The target was a nuclear transport factor 2 family protein with the sequence: MLTRQDAMAFAQQWAANWKRLAIDTIVDHFAPEGEMRSPLATKLAGSSTIKGRDAIRTYWHAAYGGLSEPHLTLESAAWDGELQRLTVWWSAPLPGGPTRACEMMDFDADHQIVRSEAYYGAGS

The starting design was a 90-residue minibinder with the sequence: SNKMGIEIVKLVLKRYGDKDPEAERLLKRLLKALESGDFEEALKVAKKLIKRLGPFDPEFASIFKFVIKDIKKNNPKVRKAAEELLKEVN

The site comprised a target helix, bearing Arg57, Thr58, His61 and Ala62, and two neighboring loops, one with Lys43 and Leu44, the other with Gly65, Gly66 and Leu67. The binder met it with Met4, Ile8 and Leu11 of helix 1, Asp57 in a loop, and Glu59, Ile63, Phe66 and Lys69 of helix 4. All structures and binding outcomes described here were computed by prediction, not measured. Each mutant carried substitutions in the best binder so far, called the parent.

Changing isoleucine 8 to threonine and arginine 15 to glycine amounted to a predicted loss for binding. In the parent, Ile8 lay against target His61 and Ala62, while Arg15 only grazed the target loop from Thr42 to Gly46. The mutant could not be placed reliably. Threonine brings a hydroxyl into a nonpolar contact and glycine tends to destabilize helices, so either might have been responsible.

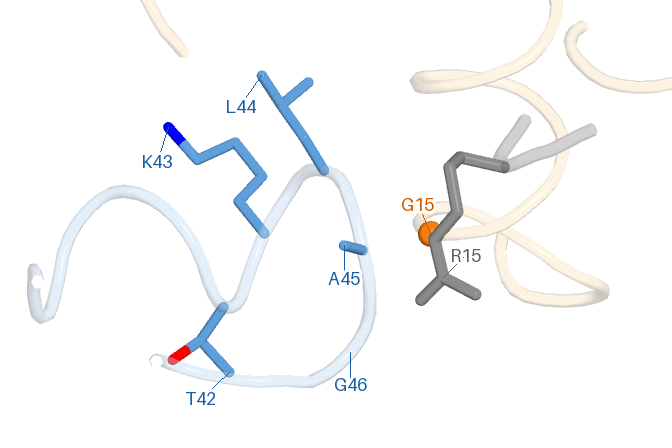
Arginine 15 to glycine, with the old side chain in gray, the new residue in orange and target Thr42 to Gly46 in blue. Here and below, any dashes link polar atoms that lie close in one sampled model; the discussion ignores those that don't recur across predictions.

With lysine 69 to glycine, the predicted affinity fell sharply. Lys69 had reached from helix 4 to form a hydrogen bond with the backbone of target Leu67, and without it no dependable binding mode emerged. Glycine has no side chain to offer such a bond and may also have loosened the helix.

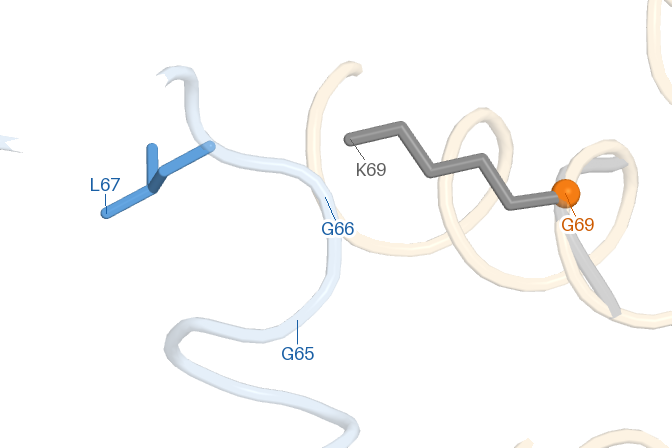
Lysine 69 to glycine, overlaid on the parent's pose beside target Gly65, Gly66 and Leu67.

As a variant of the parent, the mutant combining glutamate 7 to serine with lysine 69 to arginine was predicted to be a far weaker binder. Its position on the target was uncertain. Glu7 had only brushed target Thr58, and arginine can donate hydrogen bonds much as lysine does, so the old contacts offered little explanation.

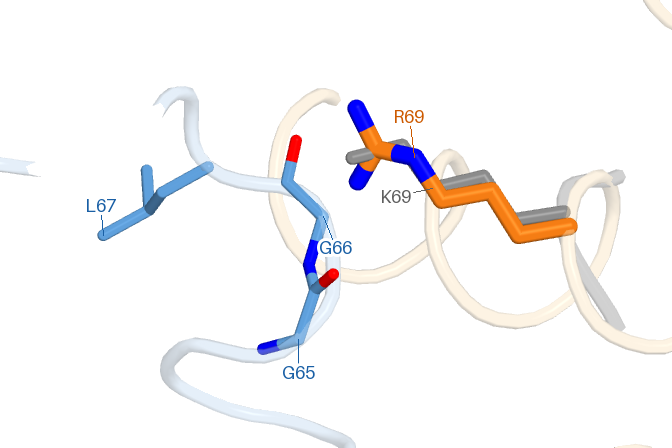
Lysine 69 to arginine, overlaid on the parent's pose beside target Gly65 to Leu67.

Computed affinity after serine 62 to asparagine and lysine 69 to arginine stood about level with that of the parent. Binder position 62 remained marginal. Arg69 rested against target Gly66 and bonded to its backbone in place of that of Leu67, while binder Arg15 gained contact with target Gly46. Arginine was therefore acceptable here, which cast suspicion on Ser7 in the preceding mutant, although Asn62 might have compensated. The parent was retained.

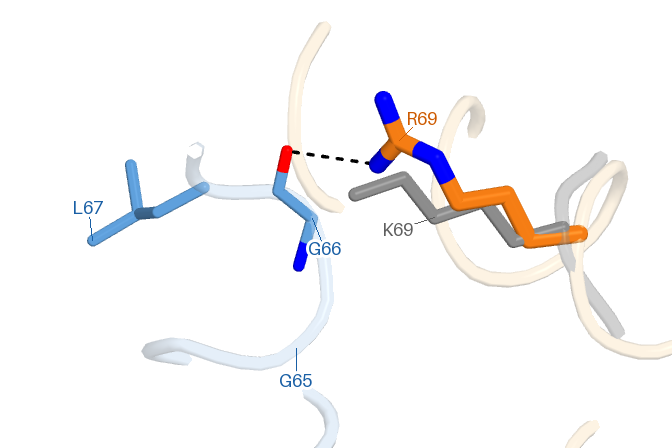
Lysine 69 to arginine beside target Gly65, Gly66 and Leu67.

Changing isoleucine 8 to proline and isoleucine 63 to leucine represented a large predicted loss for binding. Both isoleucines had touched target Ala62, with Ile8 also meeting His61 and Ile63 meeting Leu44. The mutant had no well-defined placement. Proline lacks the amide hydrogen that a helix needs, making it the likelier cause, but its effect was not separated from that of leucine.

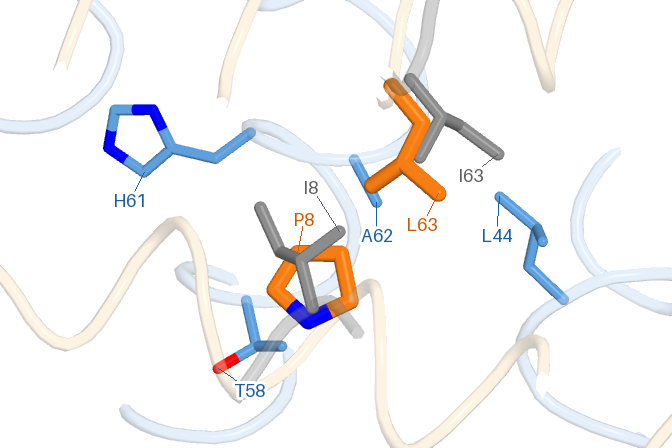
Isoleucine 8 to proline and isoleucine 63 to leucine, overlaid on the parent's pose near target Leu44, His61 and Ala62.

With isoleucine 8 to valine and leucine 11 to tyrosine, the modelled affinity dropped steeply. Ile8 had lain on the target helix and Leu11 against target Leu44, but the new contacts could not be assigned with confidence. One side chain lost a carbon while the other gained a bulky ring, and this mutant alone could not distinguish their effects.

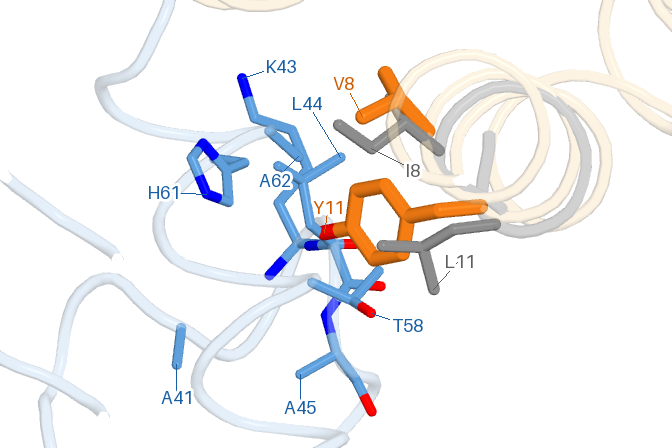
Leucine 11 to tyrosine and isoleucine 8 to valine, overlaid on the parent's pose near target Leu44, Thr58, His61 and Ala62.

The variant carrying glutamate 7 to aspartate and phenylalanine 66 to leucine was expected to bind far more weakly than the parent. The ring of Phe66 had covered target His61 and Gly65, and the mutant yielded no trustworthy complex. Leucine may have fitted that surface poorly, or aspartate, a poorer helix former than glutamate, may have unsettled helix 1.

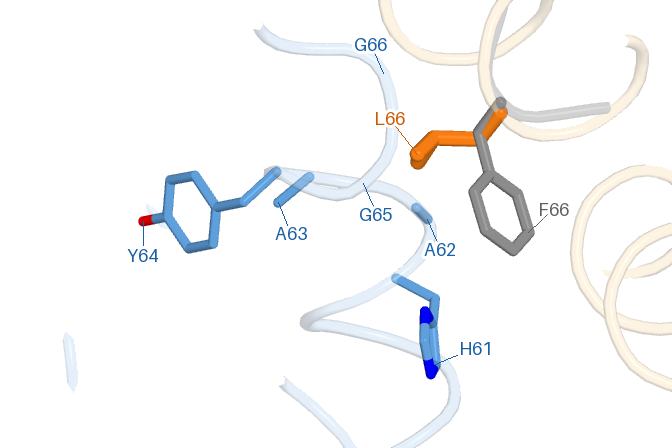
Phenylalanine 66 to leucine, overlaid on the parent's pose beside target His61 to Gly66.

Predicted affinity after isoleucine 8 to valine alone stood far above that of the parent. Val8 kept the contact with target Ala62 but no longer leaned on His61, and binder Lys65 came to rest on target Gly66. The smaller side chain perhaps let the helices seat better, though these modest shifts did not fully explain so large a gain. The result also implicated Tyr11 in the earlier pairing with valine. This mutant became the parent.

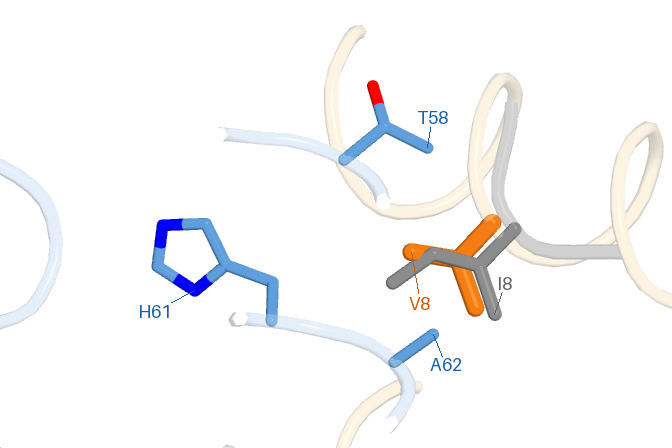
Isoleucine 8 to valine beside target Thr58, His61 and Ala62.

Taken together, valine 8 to alanine and leucine 11 to isoleucine were a heavy loss for predicted binding. Val8 had contacted target Ala62 and Leu11 target Leu44, whereas the mutant found no reliable orientation. Alanine may have been too small to fill the space, or the branch near isoleucine's backbone may have spoiled the fit to Leu44.

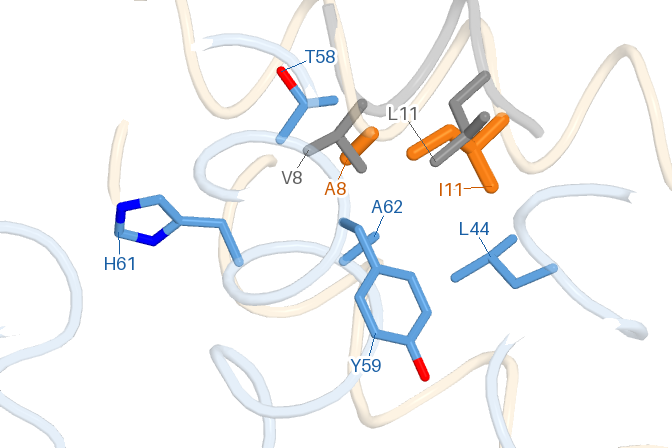
Leucine 11 to isoleucine and valine 8 to alanine, overlaid on the parent's pose near target Leu44, Thr58 and Ala62.

With leucine 11 to lysine and aspartate 57 to histidine, the computed affinity fell greatly. The parent had a hydrophobic contact between Leu11 and target Leu44 and a salt bridge between Asp57 and target Lys43. The substitutions put a charge into the former and took one from the latter. Either could have explained why the mutant's placement was uncertain.

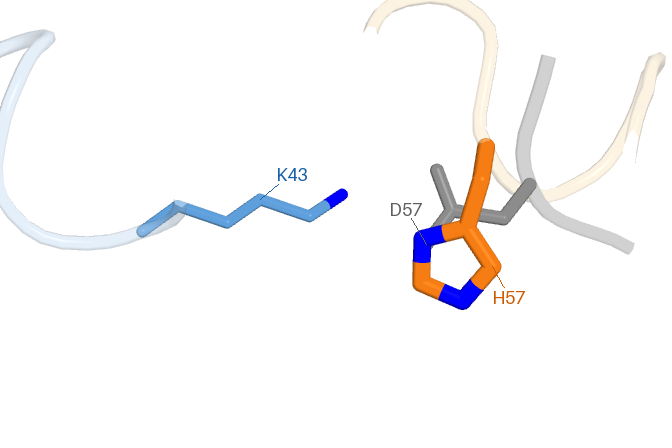
Aspartate 57 to histidine, overlaid on the parent's pose beside target Lys43.

As a variant of the parent, the mutant with lysine 65 to asparagine and phenylalanine 66 to leucine was a much weaker binder in the prediction. Lys65 had lain against target Gly66, and Phe66 against target His61 and Gly65. No convincing complex was obtained, possibly because the shorter side chains covered this glycine-rich stretch less well.

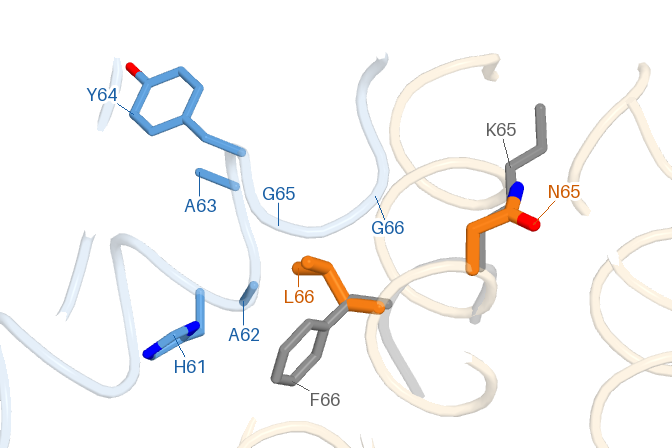
Phenylalanine 66 to leucine and lysine 65 to asparagine, overlaid on the parent's pose beside target His61 to Gly66.

Modelled affinity after arginine 15 to asparagine and glutamate 59 to leucine stood above that of the parent. Arg15 had bonded to the backbone of target Lys43 and touched Leu44 and Gly46. Asn15 bonded instead to the backbone of target Leu44 and nestled against Leu44 and Ala45. Leu59 replaced a salt bridge to target Lys43 with a packing contact, and binder Lys69 lost a hydrogen bond to target Gly65. A closer fit around the Leu44 loop may have outweighed the lost polar contacts, though neither substitution could be credited alone. Both were carried forward.

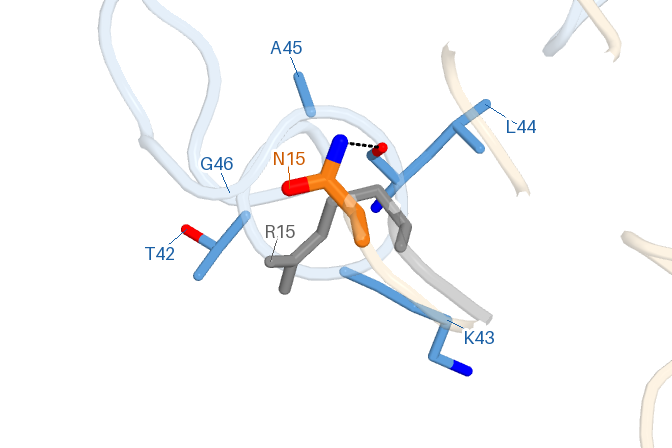
Arginine 15 to asparagine beside target Thr42 to Gly46.

On its own, aspartate 57 to histidine counted as a predicted loss for binding. His57 still touched target Lys43, but the salt bridge was gone. Elsewhere, binder Leu59 gained contact with target Leu44 and Ala63, and binder Ser62 bonded to the backbone of that alanine. These additions apparently did not make up for the charge pair in this parent, and Asp57 was kept.

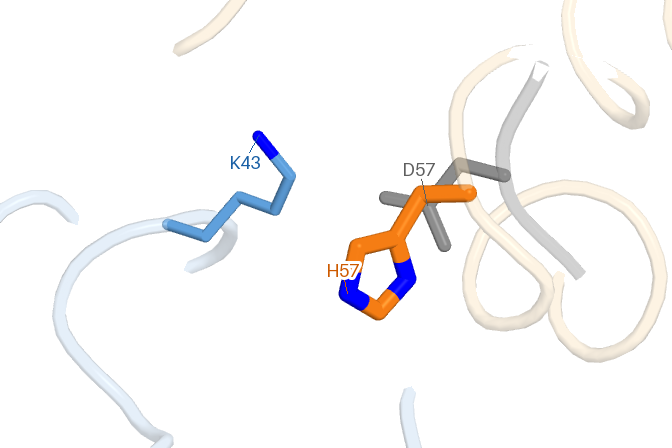
Aspartate 57 to histidine beside target Lys43.

With asparagine 15 to serine and phenylalanine 66 to leucine, the expected affinity declined sharply. Ser15 preserved the hydrogen bond to the backbone of target Leu44 but no longer reached Ala45, while Leu66 still met target His61 and Gly65. Binder Met4 lost target Thr58, and binder Leu59 shifted from target Lys43 to Ala63. The smaller residues thus kept most of their partners but presumably covered them less fully.

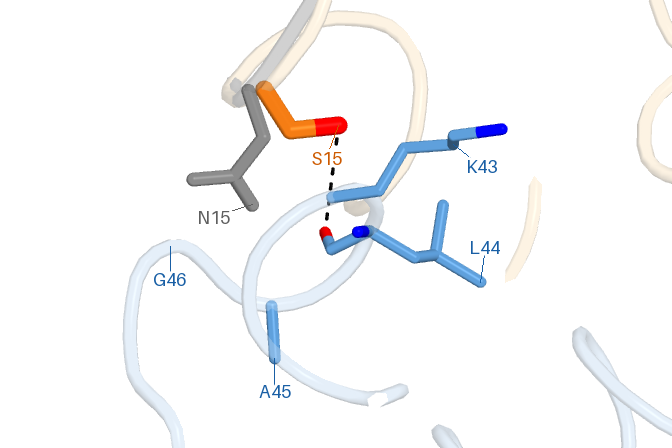
Asparagine 15 to serine beside target Lys43 to Gly46.

The variant bearing lysine 65 to glutamine and phenylalanine 66 to asparagine was modelled as a far weaker binder than the parent. It could not be positioned with any certainty. Because Lys65 only skimmed target Gly66 in this parent, the more plausible cause was the exchange of an aromatic ring for a small polar amide over target His61 and Gly65.

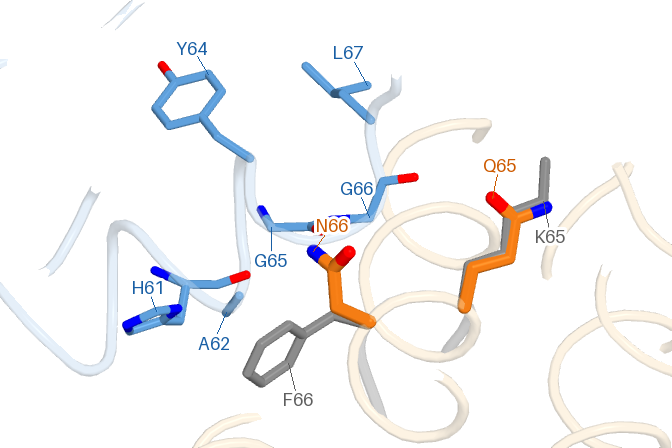
Phenylalanine 66 to asparagine and lysine 65 to glutamine, overlaid on the parent's pose near target His61, Gly65 and Gly66.

Predicted affinity after phenylalanine 66 to tryptophan and lysine 69 to tyrosine stood far below that of the parent. Trp66 retained target His61 and Gly65 and extended to Gly66. Tyr69, however, made no lasting contact, whereas Lys69 had lain along target Gly66 and bonded to the backbone of Leu67. Losing that bond was a reasonable explanation, as with glycine at this position, although crowding by tryptophan could not be excluded.

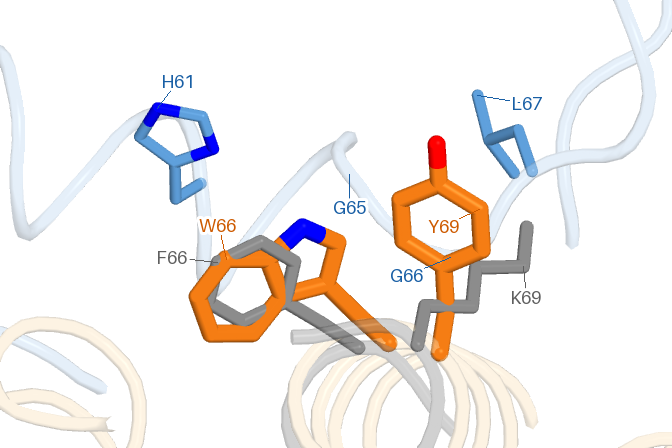
Phenylalanine 66 to tryptophan and lysine 69 to tyrosine beside target His61 and Gly65 to Leu67.

Changing methionine 4 to histidine and leucine 11 to tryptophan amounted to a major loss for computed binding. Met4 had stretched across target Arg57, Thr58 and His61, but His4 made only glancing contact. Trp11 added target Ala45 and Tyr59 to leucine's partners, Leu44 and Thr58. Meanwhile, binder Asn15 lost its packing against target Leu44 and Ala45, and binder Leu59 left target Lys43. The large ring may have gained its contacts at the expense of its neighbors.

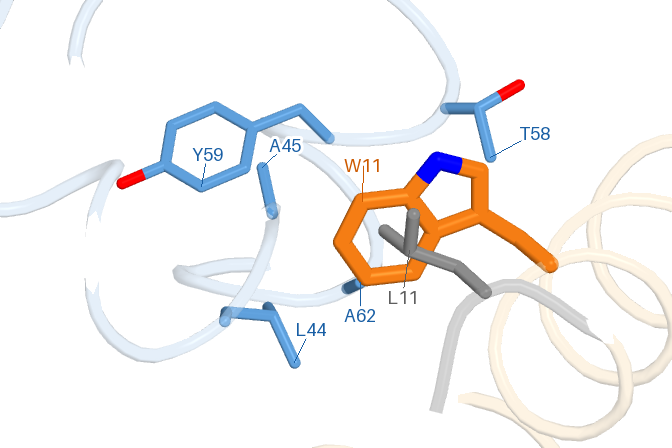
Leucine 11 to tryptophan among target Leu44, Ala45, Thr58, Tyr59 and Ala62.

With methionine 4 to arginine and valine 12 to leucine, the predicted affinity fell a long way. Arg4 formed a salt bridge with target Asp24 and still touched His61, but it gave up methionine's packing against target Arg57 and Thr58 and brought a like charge close to Arg57. Leu12 pressed on target Leu44, which Val12 had scarcely reached, while binder Leu11 lost target Thr58. Repulsion and lost packing plausibly cost more than the new contacts returned.

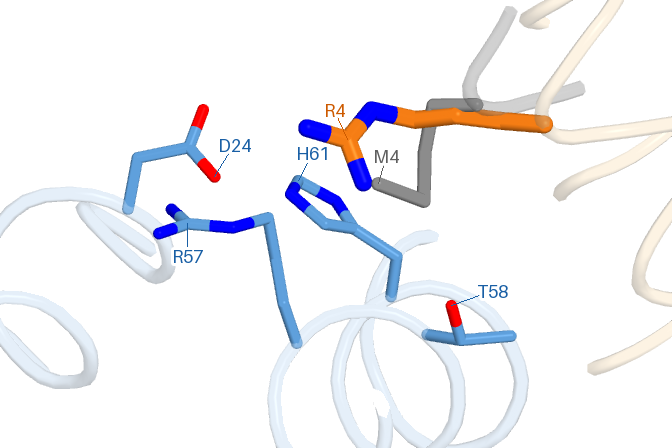
Methionine 4 to arginine beside target Asp24, Arg57, Thr58 and His61.

As a variant of the parent, the mutant with phenylalanine 56 to valine and isoleucine 63 to serine was predicted to be a stronger binder. Val56, in helix 3, met target Lys43, whereas Phe56 had lacked a consistent target partner. Ile63 had touched target Leu44. Ser63 instead sat against target Ala62, with hydrogen bonding that included a link between the backbones. Binder Asn15 gained a bond to the backbone of target Ala45 and contact with Gly46, binder Leu59 moved from target Lys43 to Leu40, and binder Asp57 lost its salt bridge. The smaller side chains may jointly have allowed a closer approach, and both were kept.

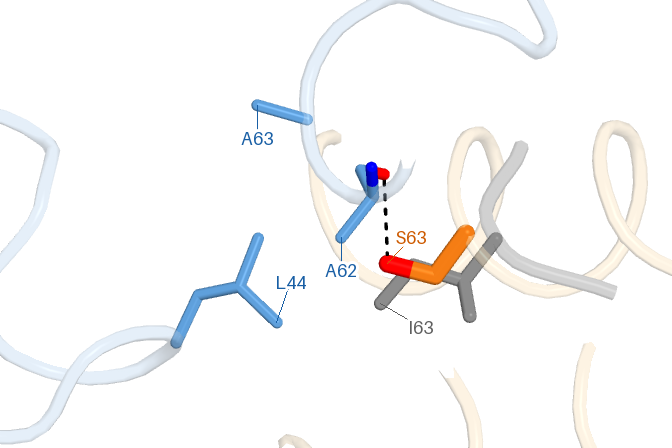
Isoleucine 63 to serine beside target Leu44, Ala62 and Ala63.

That mutant was the best design overall, with predicted binding far stronger than that of the start. It differed from the start by Val8, Asn15, Val56, Leu59 and Ser63, and its sequence was: SNKMGIEVVKLVLKNYGDKDPEAERLLKRLLKALESGDFEEALKVAKKLIKRLGPVDPLFASSFKFVIKDIKKNNPKVRKAAEELLKEVN

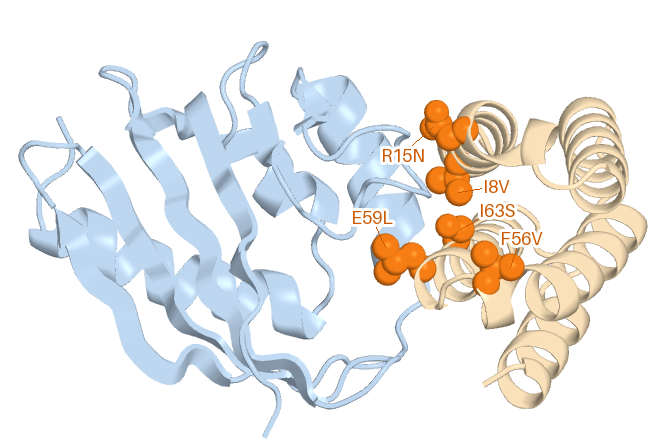
The final complex, with the target in pale blue, the binder in pale orange and the side chains that differ from the start as orange spheres.

The predictions favored a binder that laid moderately sized nonpolar side chains on the target helix and Leu44 while hydrogen bonding to exposed target backbone. On helix 1, this meant flexible Met4 across target Arg57, Thr58 and His61, compact Val8 against His61 and Ala62, and Leu11 between Leu44 and Thr58. Valine in place of isoleucine at position 8 was the only gain traced to a single substitution. On helix 4, it meant Leu59 against target Leu40, Leu44, Ala63 and Tyr64, and aromatic Phe66 over His61 and Gly65. Binder Val56 and Phe60 lay against target Lys43.

For the backbone contacts, the predictions favored short polar residues at close range: Asn15 for target Leu44 and Ala45, Ser62 for target Ala63 and Gly66, and Ser63 for target Ala62. Position 69 called for a long hydrogen bond donor, lysine or possibly arginine, to reach the target's Gly65 to Leu67 loop. Aspartate was preferred to histidine at binder position 57, even though its salt bridge was absent from the final complex.

The predictions clearly disfavored glycine at position 69. On the less direct evidence of paired substitutions, they also argued against proline or glycine in helix 1, bulky or charged residues at position 11, a positive charge beside target Arg57, and the replacements tried for binder Met4, Glu7 and Phe66.